# Recognizing a Tudor domain with an antibody Fv

A small domain that displays greasy side chains among charged ones poses a chemical problem: a partner must cover the hydrocarbon without stranding polar groups away from water. The target here was the hypervirulence associated protein TUDOR domain-containing protein from Nostocales, possibly just one domain of it, and the binder was an antibody Fv. Structures and outcomes alike were predictions from a structural model, plausible but never verified by measurement.

Target sequence: MHTPKTFPIGERVLILHPAYVAGKIGVVRAQEILSDGQPSGRWLIEIDSENIIVSLTANEFQVIIR

Starting heavy and light variable domains: VH: EVQLVESGGGLVQPGGSLRLSCAASGYTFRHHFMNWVRQAPGKGLEWVGMIFPVVDLERYNQKFKDRFTISVDKSKNTLYLQMNSLRAEDTAVYYCARFTLGGSENYRDYWGQGTLVTVSS VL: DIQMTQSPSSLSASVGDRVTITCRASKTIDYELAWYQQKPGKAPKLLIYSSSNLQSGVPSRFSGSGSGTDFTLTISSLQPEDFATYYCQQRLIYYPTFGQGTKVEIK

Numbering runs sequentially along each chain, and binder residues are always marked heavy or light. The starting design served as the running best until another displaced it.

## Heavy CDR1, CDR3 and the light-chain edge

The first design combined F to W at heavy position 33 with S to G at heavy position 104, and it underperformed in silico. Heavy F33 had rested against target L44 and I53, a hydrophobic strand surface suited to a phenyl ring, while heavy S104 had no steady partner. The variant could not be placed reliably on the target. The indole may have been too bulky, or glycine may have loosened the loop.

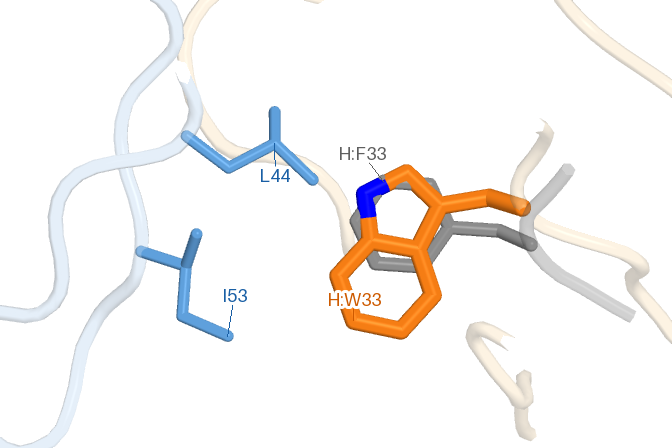
F to W at heavy position 33 beside target L44 and I53, with the old side chain gray, the new one orange and target residues blue. Dashes in these pictures mark polar contacts in a single prediction; the text follows the consensus of the predictions, so the two can differ.

T to K at heavy position 100, together with S to L at heavy position 104, was expected to reduce affinity. Heavy T100 had only grazed target E32. A lysine might in principle have paired with that acid, but the model settled on no dependable arrangement, leaving the harm unassigned.

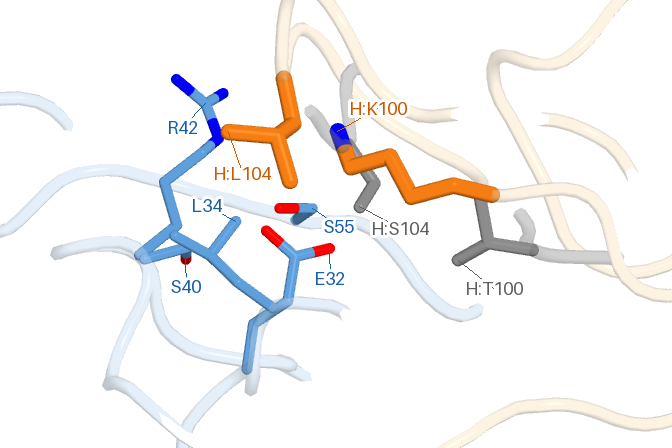
T to K at heavy position 100 and S to L at heavy position 104, near target E32, L34 and R42.

A design with E to M at heavy position 105 and N to M at heavy position 106 underperformed in silico. Heavy E105 had lacked a steady contact, whereas heavy N106 had lain against target L34. Methionine is a reasonable neighbor for leucine, yet the docking became uncertain, perhaps because the loop relied on the shorter, polar asparagine.

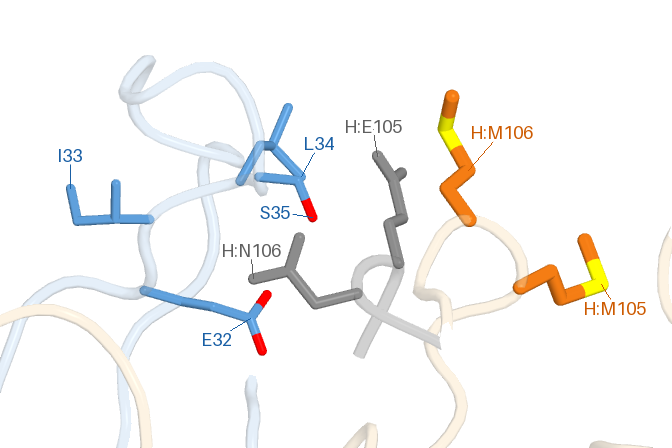
E to M at heavy position 105 and N to M at heavy position 106, overlaid on the earlier pose near target E32 to S35.

Affinity was expected to fall with F to V at heavy position 33 and L to M at light position 92. These substitutions disturbed the contact with target L44 and I53 and, on the light side, the one with target Y20. No trustworthy complex emerged, although both new side chains were hydrophobic, which suggested that shape mattered too.

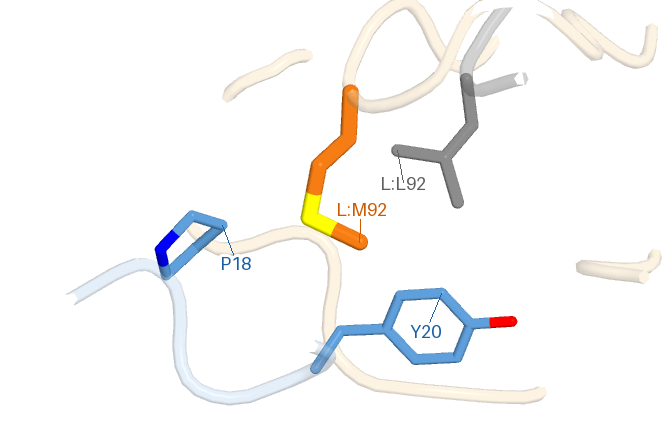
L to M at light position 92, beside target P18 and Y20.

## The target's strand face

F to M at heavy position 52, paired with E to L at heavy position 105, performed on a par with the running best in silico. The phenylalanine had covered target A30 and L44; methionine kept only L44. Heavy L105 leaned on target R42 and hydrogen-bonded through its backbone to target E32. Elsewhere, heavy R59 gained a salt bridge to target D48, heavy L101 met target I53, and heavy G102 formed a backbone hydrogen bond with target S55. These additions brought no net advantage, and the design was not kept.

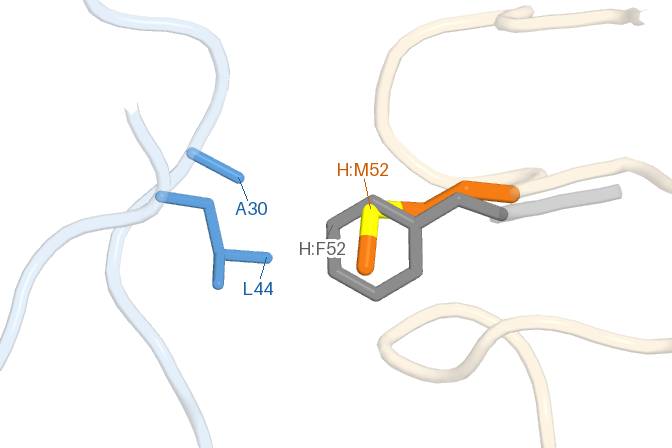
F to M at heavy position 52, beside target A30 and L44.

On its own, I to M at light position 93 was expected to leave affinity about the same. The side chain traded target I52 for N51 as the pose shifted. Heavy L101 reached target I53, and light Y94 touched and hydrogen-bonded to target E46. The interface apparently had an alternative arrangement of similar worth, and the running best stood.

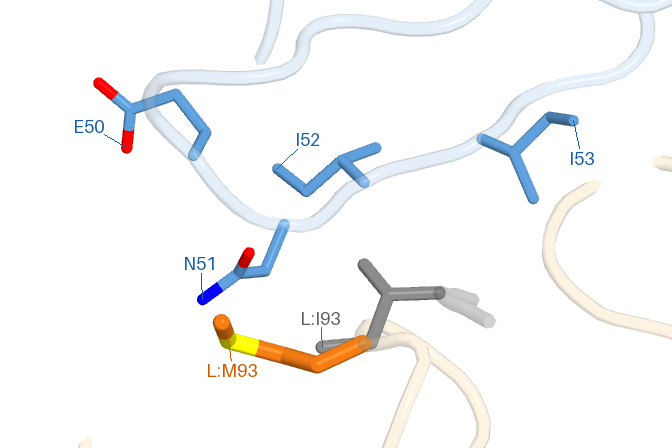
I to M at light position 93, near target N51, I52 and I53.

The single substitution F to S at heavy position 33 underperformed in silico. A small hydroxyl side chain replaced the ring that had covered target L44 and I53, and the model no longer found a convincing pose. Here the loss belonged to one position, probably because serine could not shield that hydrophobic surface.

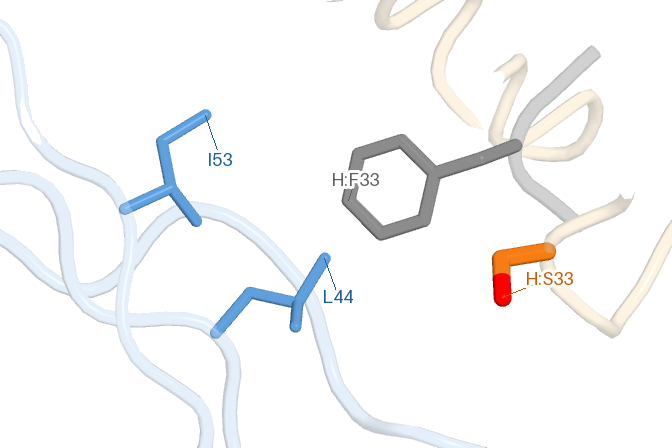
F to S at heavy position 33, beside target L44 and I53.

L to V at light position 92 and I to L at light position 93 were together expected to reduce affinity. The original residues had touched target Y20 and I52, respectively, and the variant's placement was unreliable. Valine may have been too short to reach the tyrosine, though neither substitution was tested alone.

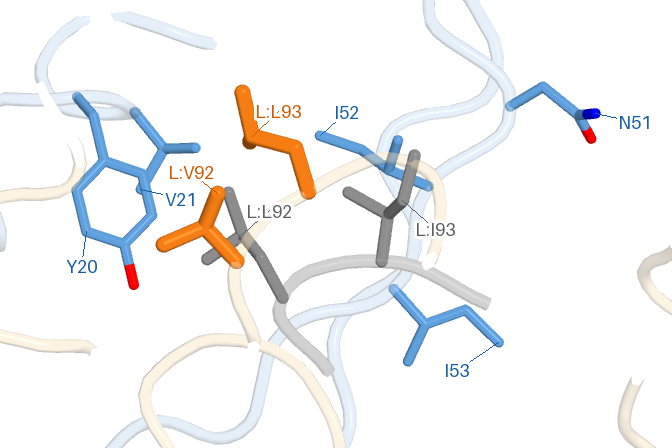
L to V at light position 92 and I to L at light position 93, near target Y20 and I52.

With F to Y at heavy position 33 and F to V at heavy position 52, the design underperformed in silico. Both phenylalanines had shared target L44, and without them no well-defined complex was predicted. Adding a hydroxyl to one ring while removing the other plausibly spoiled their joint cover of the patch.

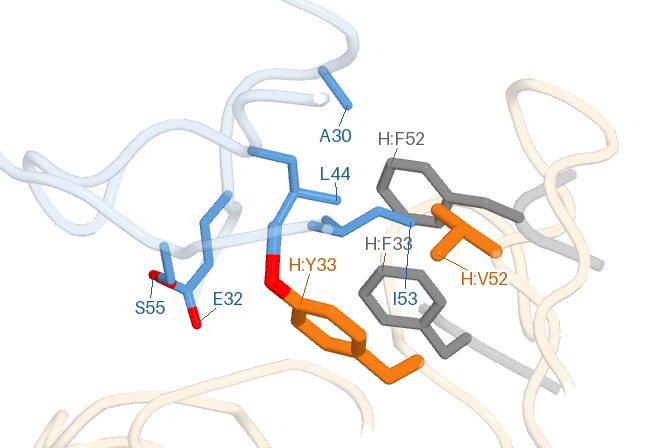
F to Y at heavy position 33 and F to V at heavy position 52, near target A30, L44 and I53.

E to V at heavy position 105 with I to F at light position 93 made little difference to expected affinity. The valine merely brushed target E32, S40 and R42, and the phenylalanine took over the contact with target I52. Light position 93 thus seemed able to accept hydrophobic groups of differing shape, but neither substitution was retained.

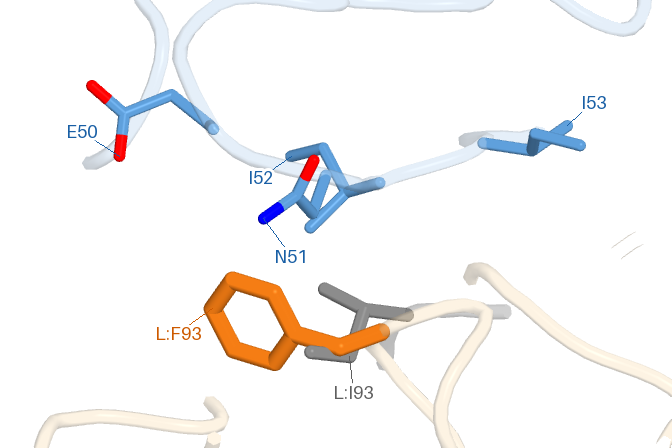
I to F at light position 93, near target N51, I52 and I53.

Combining E to W at heavy position 105 with Y to R at light position 94 was expected to reduce affinity. Light Y94 had lain against target I53, and the variant had no clear docking position. A charged guanidinium may have been a poor replacement beside isoleucine, or tryptophan may have crowded the heavy loop.

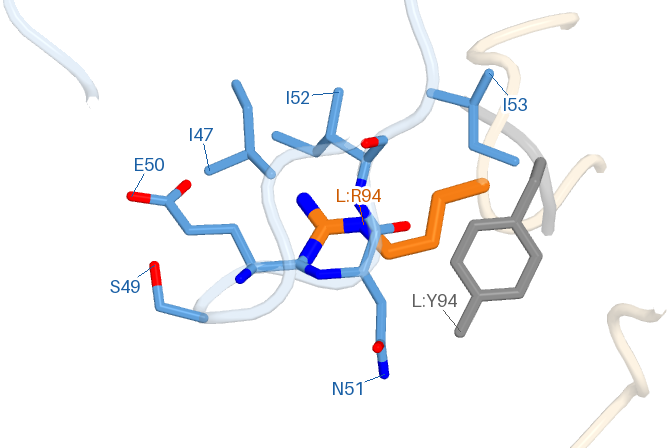
Y to R at light position 94, overlaid on the earlier pose near target E50 to I53.

## Heavy CDR3 and its surroundings

G to P at heavy position 102 outperformed the running best in silico by a wide margin. The glycine had made no steady contact, whereas the proline formed a backbone hydrogen bond with target S55, necessarily through its carbonyl. The pose shifted: heavy Y27 met target S35, and heavy T28 touched target G37 and hydrogen-bonded to the backbone of target L34, while heavy F33 left target L44. Glycine had made the S55 bond in an earlier design without net benefit, so the gain more likely came from proline holding the loop in a suitable shape. This design became the running best.

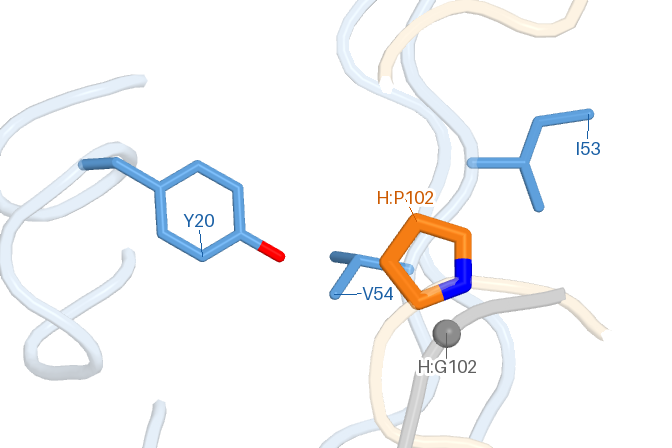
G to P at heavy position 102, near target Y20, I53 and V54.

S to D at heavy position 104 and L to P at light position 92 were expected to reduce affinity sharply. In the running best, heavy S104 now hydrogen-bonded to target E32, and light L92 still touched target Y20. The variant yielded no credible pose. Aspartate would have set one acid against another, and proline could have distorted the light loop; either might have sufficed.

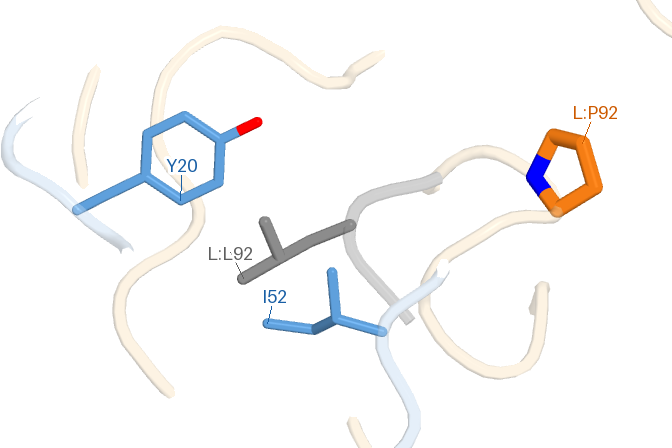
L to P at light position 92, overlaid on the earlier pose near target Y20 and I52.

R to K at heavy position 98 roughly matched the running best in silico. Lysine lost the arginine's hydrogen bond to target S35, and heavy T28 let go of target L34 and G37, while light Y94 gained contact with target I52. Those links to the target's loop therefore appeared dispensable in this setting, although arginine stayed.

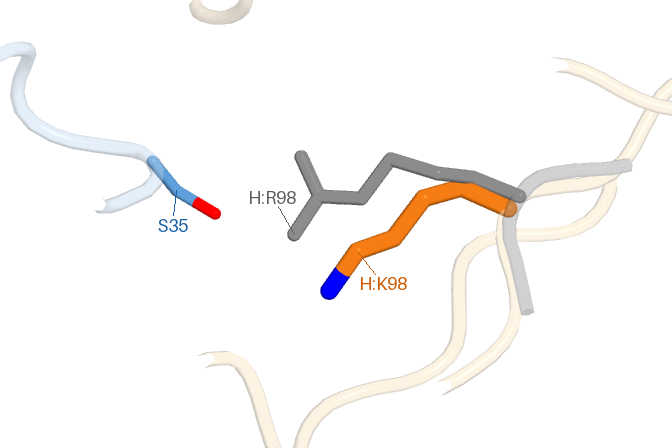
R to K at heavy position 98, beside target S35.

E to A at heavy position 105, joined by I to L at light position 93, was expected to enhance affinity. Heavy E105 had lain against target R42; alanine instead hydrogen-bonded through its backbone to target E32. Light I93 had touched target N51 in this pose, and leucine reached both N51 and I52, with light Y94 also meeting I52. Removing an acid near target E32 and improving the hydrophobic fit were both plausible causes. Neither could take sole credit, and light L93 had earlier appeared in a losing pair. Both substitutions entered the running best.

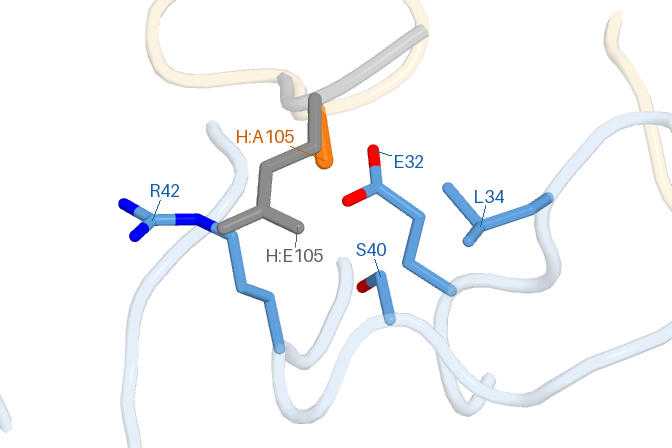
E to A at heavy position 105, near target E32, L34 and R42.

A design carrying L to Y at heavy position 101 and S to R at heavy position 104 underperformed badly in silico. The leucine had spanned target L44 and I53, but tyrosine kept only L44. Arginine replaced the serine's hydrogen bond with a salt bridge to target E32 and touched target S55, yet it also pressed against the like-charged target R42. Heavy A105 lost its bond to target E32, and heavy N106 lost both its bond to the target I33 backbone and its contact with target L34. The salt bridge and a new hydrogen bond from light E32 to target Y20 evidently did not compensate.

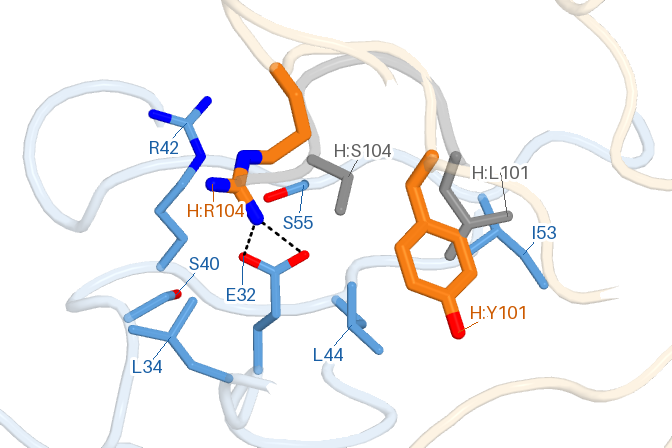
L to Y at heavy position 101 and S to R at heavy position 104, near target E32, R42, L44 and I53.

G to H at heavy position 103 with Y to P at light position 95 outperformed the running best in silico. Histidine preserved the glycine's backbone hydrogen bond to target R42, while its ring settled against target P18 and V54 and hydrogen-bonded to target Y20. Light position 95 had no steady contact before or after, though proline may have reshaped its loop. Light L93 and Y94 gave up a contact and a hydrogen bond, respectively, with target N51, and heavy R59 was relieved of the nearby like charge of target R29. Histidine offered the more visible explanation but was not tested alone. Both substitutions were kept.

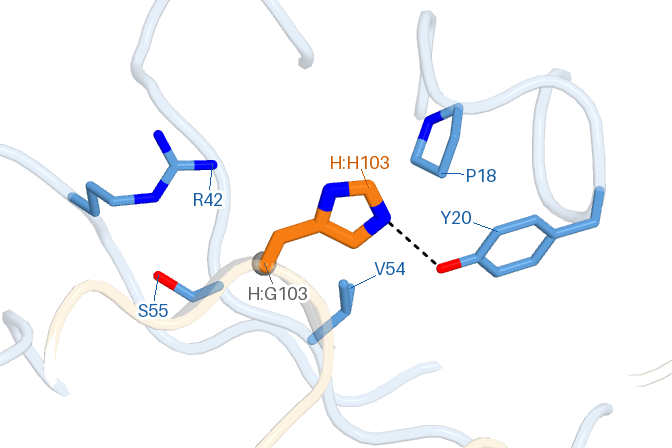
G to H at heavy position 103, near target P18, Y20, R42 and V54.

## The assembled interface

That last design was the best overall, far outperforming the start in silico with a confidently modelled interface. It carried heavy P102, H103 and A105, and light L93 and P95.

Final sequences: VH: EVQLVESGGGLVQPGGSLRLSCAASGYTFRHHFMNWVRQAPGKGLEWVGMIFPVVDLERYNQKFKDRFTISVDKSKNTLYLQMNSLRAEDTAVYYCARFTLPHSANYRDYWGQGTLVTVSS VL: DIQMTQSPSSLSASVGDRVTITCRASKTIDYELAWYQQKPGKAPKLLIYSSSNLQSGVPSRFSGSGSGTDFTLTISSLQPEDFATYYCQQRLLYPPTFGQGTKVEIK

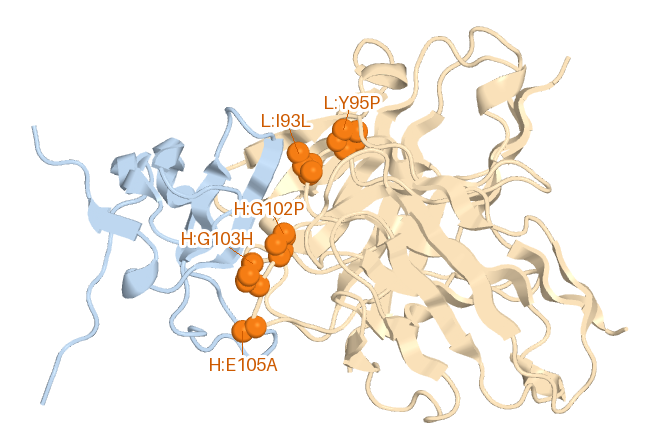
The final complex, with the target pale blue, the binder pale orange and side chains that differ from the start as orange spheres.

The predictions favored hydrophobic cover for the target's strand face: heavy F33 on I53, heavy F52 on A30 and L44, heavy L101 on L44 and I53, and light L92, L93 and Y94 along Y20, I52 and I53. At the rim, heavy R59 paired with target E46 and D48.

In heavy CDR3, they favored a rigid proline at 102 beside target V54 and S55, and a ring able to hydrogen-bond at 103, facing target P18 and Y20. Small, neutral residues at heavy 104 and 105 suited target E32, and heavy N106 engaged target I33 and L34.

Serine at heavy 33 was the clearest thing to avoid. Every other replacement there, and every one at heavy 104 or light 92, also accompanied a predicted loss, though always alongside a second substitution. Charge at heavy 104 looked especially risky, since the acidic target E32 and basic target R42 offered a repulsive neighbor to either sign.